# Side-chain swaps in a minibinder for a bleomycin resistance protein

The target is the bleomycin resistance protein from Flavobacteriaceae.

Target sequence: MKITKQFLQVHPVLAVKDVTAAIGFYVHNLGFTLAFADDTKEPRYAGVRRDSVEIHLQWHDASEWQYGIDRPMLRFVIADTEALFNEYKTKGVFHEDTQLRETAWHTKEFAFYDLDRNGLTFYEDL

Starting binder: LEFTDADRKRAVAAGLKVARETIAEDLGDDLKNATIEETVNEEPDLVAGQADVVITKGGKETKLLYLFAVPARENMDDDDDIEVQVLPVPQ

The two are predicted to dock like this:
């Protein structure tokens, strides 16, 4: 069998203070589903997915947070950002500056943060 | 690895069964005051879902959320061997 693609997916790993709470946020508030957890009582590593996107959630101890953990800004490519914006605005996840806007580089996008201040941008090329 | 059609159906049944059993064990007598609404998401390599539990007692509602996941595995012939993860999460 000939393999026509080598890169199939990438799974960003996000630092979180509480994996169970983070799973709840992504599933309940953002419409993801649980893919796996390393433990069903006190998980320290889990995966959540929505459509073709999967992200992983990794526990970081309180001492690591004191030294400053780098948190990425994830950029999700979305088929219909207006529809997703309307879905999320009823979920209590927006901060006061969240708005659906057009950018100088010709995207339509909005952004907010998860429970652990990982950045989430959702955008569509215009 | 992807489910066959037969294994996918077994995974759905096992996921719901184990989720319901876990909820029943956790709730005990409160189960009689609970409603459970289940949603299942079937993907080629994963059956996942959730159970939204609402307990009404003394005019007060308590909301719980249980997630479940069943990944595709090679030897899913025996229902007792199907690996099901069930995780309660905060709302």
């Amino acid at each position: 069998m000939k393999i026509t693609k080598q890169f199939l997916q990438v799974h960003p790993v996000l630092a979180v203070k509480d994996v169970t709470a983070a799973i709840g946020f992504y599933v309940h508030n953002l419409g993801f589903t649980l893919a796996f957890a390393d433990d069903t009582k006190e998980p320290r590593y889990a995966g959540v997915r929505r459509d073709s996107v999967e992200i992983h959630l990794q526990w970081h101890d309180a001492s690591e947070w004191q030294y400053g953990i780098d948190r990425p800004m994830l950029r999700f490519v979305i088929a219909d950002t207006e529809a997703l914006f309307n879905e999320y605005k009823t979920k209590g996840v927006f901060h006061e500056d969240t708005q659906l806007r057009e950018t100088a580089w010709h995207t339509k996008e909005f952004a907010f943060y998860d429970l652990d201040r990982n950045g989430l941008t959702f955008y569509e090329d215009l | 690895l992807e489910f066959t059609d037969a294994d996918r159906k077994r995974a759905v049944a096992a996921g719901l069964k184990v989720a319901r059993e876990t909820i029943a064990e956790d709730l005990g007598d409160d189960l009689k005051n609970a409603t459970i609404e289940e949603t299942v998401n079937e993907e080629p390599d994963l059956v996942a879902g959730q159970a939204d539990v609402v307990i009404t007692k003394g005019g007060k509602e308590t909301k719980l959320l249980y997630l479940f996941a069943v990944p595709a595995r090679e030897n899913m012939d025996d229902d007792d061997d199907i690996e099901v993860q069930v995780l309660p999460v905060p709302q």

All structures and binding changes here are computed predictions, not experimental observations.

## Step 1: phenylalanine in place of Leu87

Q: How does the binder fare with phenylalanine in place of Leu87?

A: It ranks far lower, so the starting design remains the current lead. Leu87, on the binder's fourth strand, packs against target Ile23, Thr40 and Pro43. With phenylalanine, no reliable binding arrangement emerges. Both side chains are hydrophobic, so the ring's size or shape is the likely obstacle.

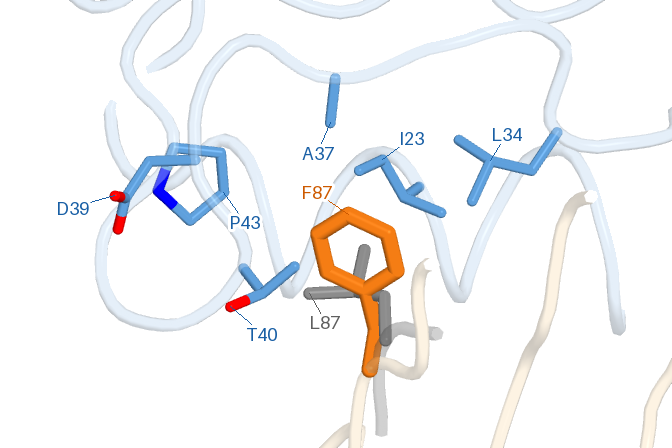
Phenylalanine (new, orange) in place of binder Leu87 (old, gray), near target Ile23, Thr40 and Pro43 (blue). The close-ups each come from a single predicted structure, whose polar contacts are dashed; only those that persist from model to model count as bonds in the text.

## Step 2: glutamine in place of Leu67

Q: What does glutamine in place of binder Leu67 do?

A: Predicted affinity falls sharply, and the swap is dropped. From the third strand, leucine rests against target Val27 and Leu34, whereas the glutamine variant cannot be placed with confidence. A polar amide probably makes a poor partner for this greasy patch.

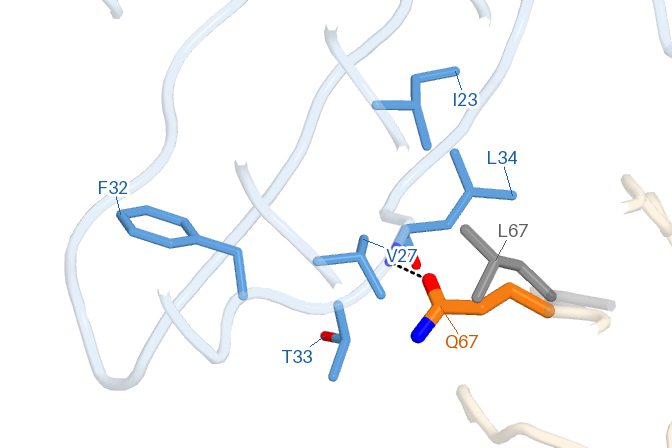
Glutamine in place of binder Leu67, beside target Val27 and Leu34.

## Step 3: glutamate in place of Gln85

Q: And glutamate in place of Gln85, in a binder loop?

A: This variant ranks lower than the current lead. Glutamate keeps glutamine's hydrogen bond to the backbone of target Ala37 but loses its packing against target Thr40. Binder Val89 and Pro90 also give up some contact with the target's helix, suggesting that the disturbance spreads beyond the loop.

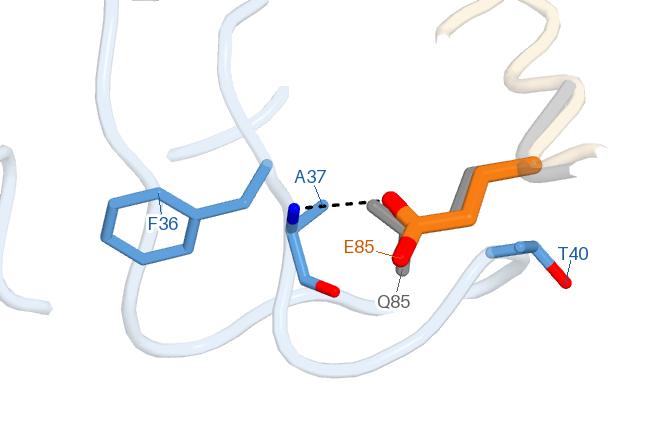
Glutamate in place of binder Gln85, near target Ala37 and Thr40.

## Step 4: aspartate in place of Glu43, asparagine in place of Val89

Q: What if the binder takes aspartate in place of Glu43 and asparagine in place of Val89?

A: It becomes a much poorer predicted binder, and neither swap stays. On the first strand, aspartate preserves the salt bridge to target Arg49. On the fourth, asparagine trades valine's packing against target Thr20, Ile23 and Gly24 for a hydrogen bond to Thr20's backbone, while binder Leu87 and Pro90 also lose contacts. Lost packing is a plausible cause, but the swaps are not tested separately.

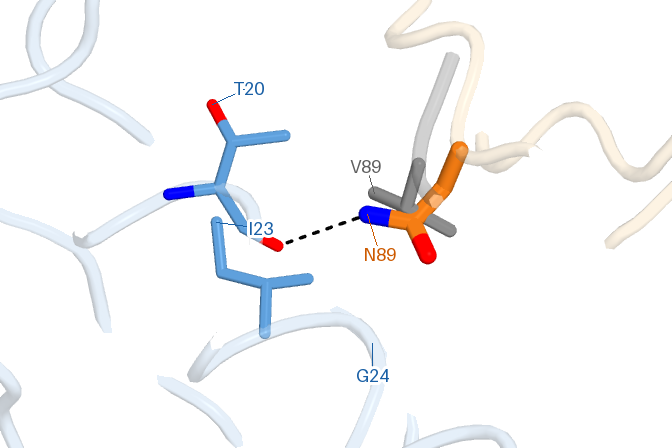
Asparagine in place of binder Val89, facing target Thr20, Ile23 and Gly24.

## Step 5: leucine in place of Gln91

Q: Does leucine in place of Gln91, the binder's last residue, change anything?

A: Predicted affinity rises, making this the current lead. Glutamine only grazes target His28, while leucine packs against it, and a nonpolar side chain may suit that ring's flat face. The gain comes even though binder Val89 loses touch with target Ile23 and Gly24, and binder Pro90 loosens from target Thr20.

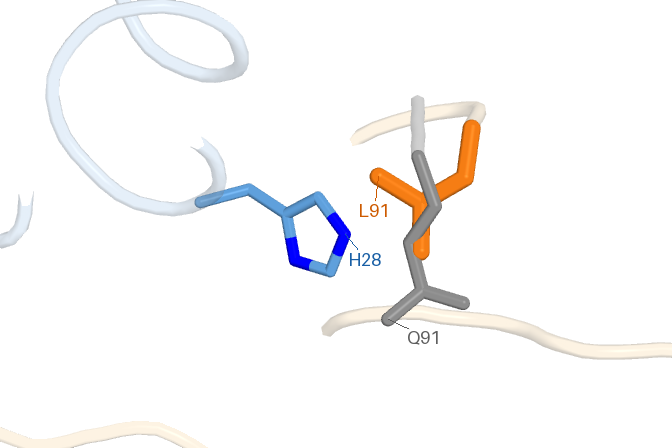
Leucine in place of binder Gln91, next to target His28.

## Step 6: valine in place of Gln50, serine in place of Gln85

Q: How does the binder do with valine in place of Gln50 and serine in place of Gln85?

A: The pair ranks lower and is set aside. Second-strand position 50 hardly reaches target Val27 either way. Serine, perhaps too short, loses the hydrogen bond to target Ala37 and most contact with Thr40. Binder Ala69 also leaves target Leu34, although binder Leu65 gains packing against target His28. Neither swap can be blamed alone.

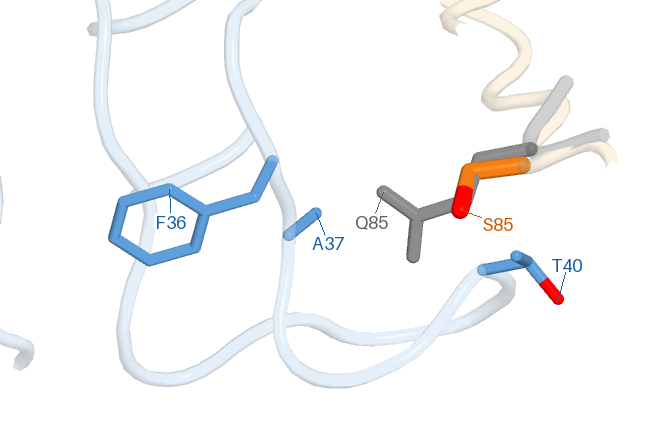
Serine in place of binder Gln85, near target Ala37 and Thr40.

## Step 7: histidine in place of Pro90

Q: What follows from histidine in place of binder Pro90?

A: The swap is predicted to destabilize the complex, so proline stays. This fourth-strand proline only brushes target Thr20; histidine finds no lasting partner, and binder Gln85 slips off target Thr40. Proline may matter chiefly by stiffening the backbone.

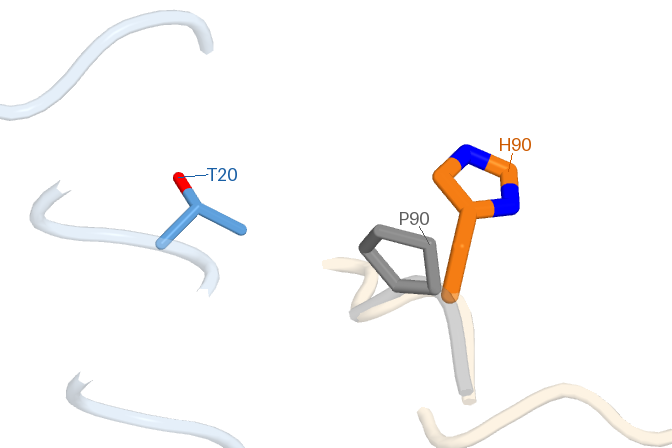
Histidine in place of binder Pro90, near target Thr20.

## Step 8: histidine in place of Leu91

Q: How does histidine in place of binder Leu91 compare?

A: It ranks lower, and leucine is retained. Both pack against target His28. Binder Leu65 and Val89 even gain contacts, while Gln85 loses target Thr40. The contacts do not clearly explain the outcome, but leucine has now outranked both glutamine and histidine, which hints at a preference for a nonpolar side chain.

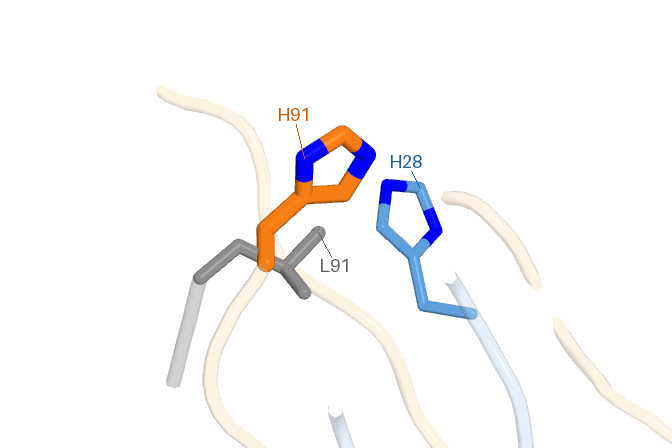
Histidine in place of binder Leu91, against target His28.

## Step 9: tyrosine in place of Leu67

Q: What happens with tyrosine in place of binder Leu67?

A: Predicted affinity drops steeply, leaving the current lead unchanged. Tyrosine keeps leucine's contacts with target Val27 and Leu34 and adds Ile23. However, binder Gln85 loses target Thr40, and binder Leu65 takes over from Leu91 at target His28. Together with glutamine's result, this suggests the site needs both leucine's greasiness and its shape.

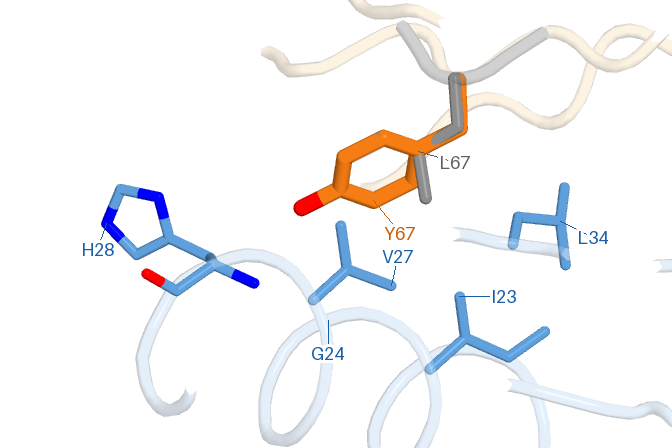
Tyrosine in place of binder Leu67, among target Ile23, Val27 and Leu34.

## Step 10: asparagine in place of Asp45

Q: What is the effect of asparagine in place of Asp45, in a binder loop?

A: The result is a poorer predicted binder, so aspartate remains. Its salt bridge with target Arg49 becomes a neutral hydrogen bond, with no other contact changing. Since the side chains are nearly the same shape, the negative charge is probably what counts.

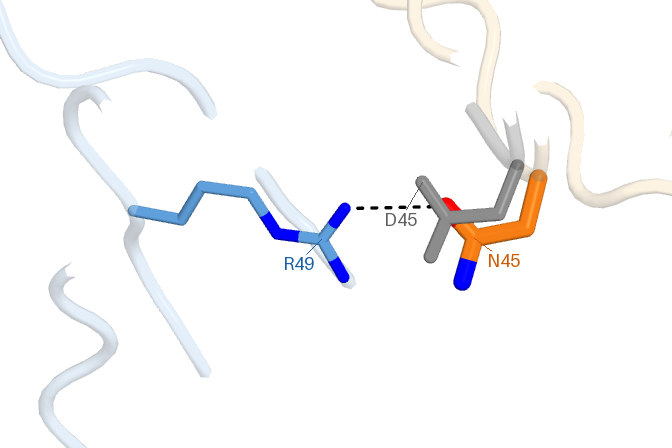
Asparagine in place of binder Asp45, facing target Arg49.

## Step 11: valine in place of Leu65

Q: Where does valine in place of binder Leu65 rank?

A: Far below the current lead, which stands. Leucine, on the third strand, only skims target His28, and valine makes no consistent contact. The binder shifts, with Gln85 coming off target Thr40 and Leu91 off target His28. Leucine's shape may help seat the binder despite its light touch.

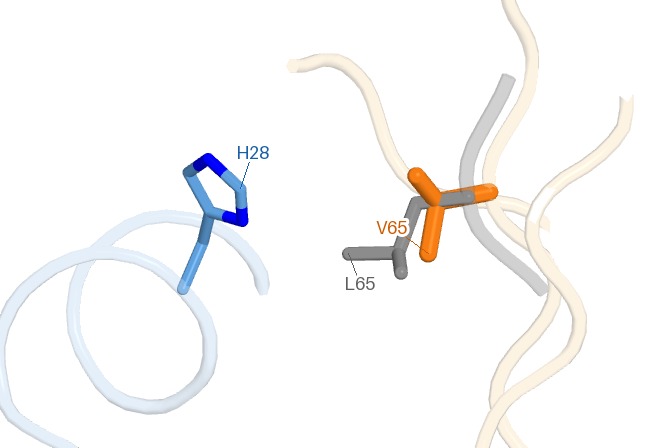
Valine in place of binder Leu65, near target His28.

## Step 12: glutamine in place of Glu43, serine in place of Ala48

Q: What comes of giving the binder glutamine in place of Glu43 and serine in place of Ala48?

A: The pair is predicted to stabilize the complex, and both swaps enter the current lead. Glutamine exchanges the salt bridge with target Arg49 for hydrogen bonds to that residue and the backbone of target Asp51; unlike charged glutamate, its amide can both donate and accept. On the second strand, serine hydrogen-bonds to target Thr33, which alanine scarcely reached. Binder Gln85 loses its packing against target Thr40. Either swap, or both, could explain the gain.

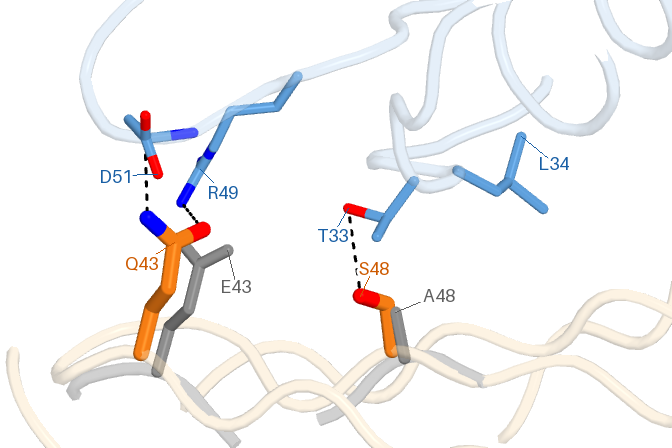
Glutamine in place of binder Glu43 and serine in place of Ala48, with target Thr33, Leu34, Arg49 and Asp51.

## Step 13: glutamate in place of Leu67 and Gln85

Q: How does the binder respond to glutamate in place of both Leu67 and Gln85?

A: It ranks much lower, and both swaps are discarded. Leucine's packing against target Val27 and Leu34 and glutamine's hydrogen bond to target Ala37 give way to an uncertain complex. Burying a charge at position 67 would likely be costly, though glutamate at 85 has already ranked lower alone.

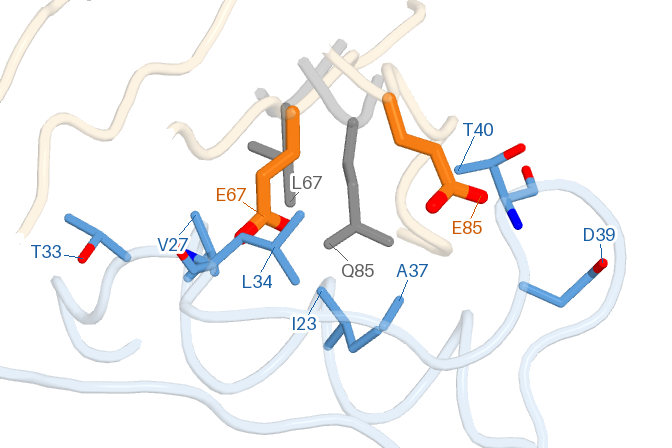
Glutamate in place of binder Leu67 and Gln85, overlaid on the earlier design's pose near target Val27, Leu34, Ala37 and Thr40.

## Step 14: valine in place of Pro88

Q: What about valine in place of Pro88, on the binder's fourth strand?

A: This is a better predicted binder and becomes the current lead. Proline lightly touches target Thr20 and Thr40, valine only Thr20. Elsewhere, binder Ala69 gains packing against target Ala35, and Ser48 moves its hydrogen bond from target Thr33 to the backbone of Leu34. Binder Gln85 trades its bond to target Ala37 for packing against Thr40. Valine suits strands better than proline does, so the benefit may be indirect.

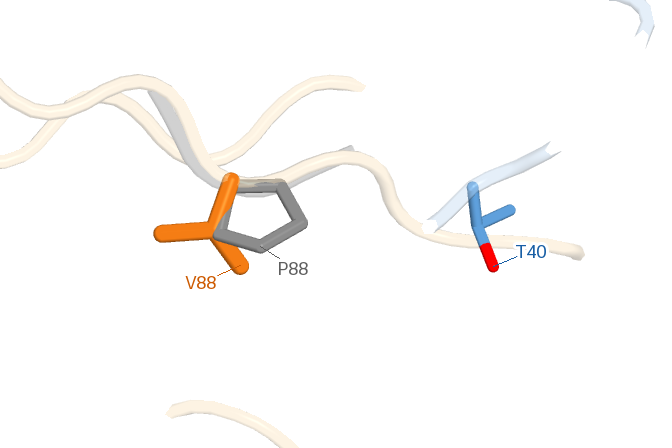
Valine in place of binder Pro88, near target Thr40.

## Step 15: tyrosine in place of Leu65

Q: What does tyrosine in place of binder Leu65 bring?

A: Predicted affinity falls, so leucine stays. Leucine now packs against target Val27; tyrosine keeps this and adds packing and a hydrogen bond with target His28. But binder Leu87 loses target Leu34, and Ser48 and Gln85 revert to their previous contacts. As with valine, departing from leucine's shape seems to unsettle the fit elsewhere.

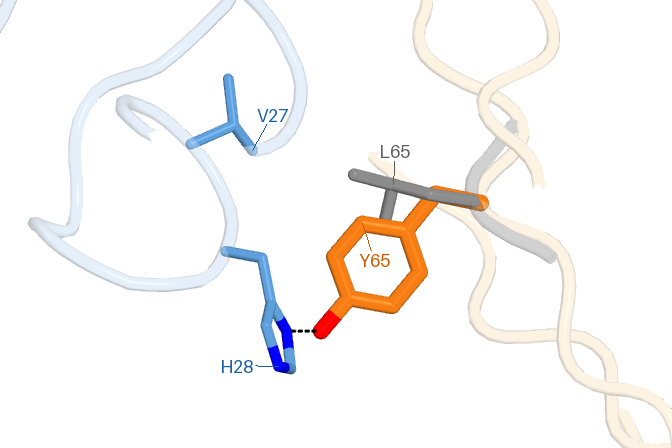
Tyrosine in place of binder Leu65, beside target Val27 and His28.

## Step 16: valine in place of Leu46, arginine in place of Leu67

Q: How does the binder fare with valine in place of Leu46 and arginine in place of Leu67?

A: It ranks far lower, and neither swap is kept. Second-strand Leu46 packs against target Ala35 and Arg49, and Leu67 against target Val27 and Leu34, but the variant yields no dependable placement. Charge on the greasy patch is a likely problem, while valine's own effect is unknown.

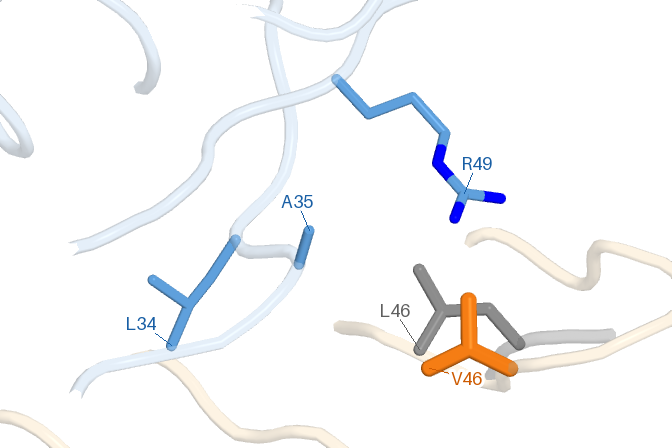
Valine in place of binder Leu46, overlaid on the earlier design's pose near target Leu34, Ala35 and Arg49.

## The resulting design

The best design comes from step 14 and carries Gln43, Ser48, Val88 and Leu91. It ranks far higher than the start, and its interface is predicted with confidence.

Final binder: LEFTDADRKRAVAAGLKVARETIAEDLGDDLKNATIEETVNEQPDLVSGQADVVITKGGKETKLLYLFAVPARENMDDDDDIEVQVLVVPL

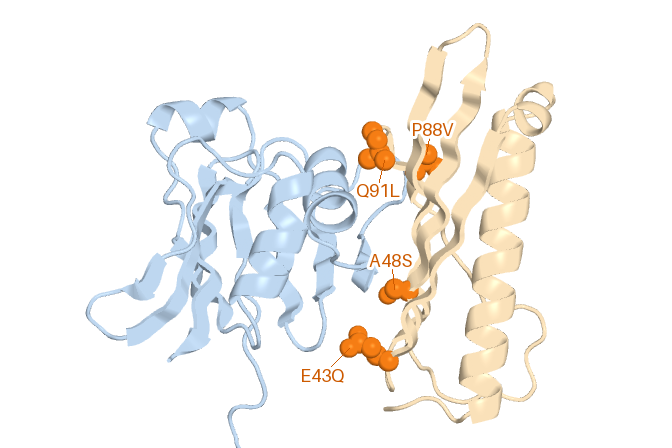
The final complex, with the target pale blue, the binder pale orange and the changed side chains as orange spheres.

## What this target wants

The predictions favor a hydrophobic center, with binder Leu67 against target Val27 and Leu34, and binder Leu87 against target Ile23, Leu34, Thr40 and Pro43. Around it, they favor binder Leu65 at target Val27 and binder Leu91 at target His28. Binder Asn41, Leu46, Ala69 and Val89 add packing, though none is tested alone.

At the polar edge, the predictions favor a negative charge at binder position 45 for target Arg49, the hydrogen-bonding pair Gln43 and Ser48, and glutamine at 85 beside target Thr40. Along the fourth strand, they prefer valine at 88 and proline at 90.

They disfavor aromatic rings at binder positions 65, 67, 87 and 91, a shorter side chain at 65, and polar or charged groups at 67. An added contact is no guarantee of higher predicted affinity, especially when others are lost elsewhere.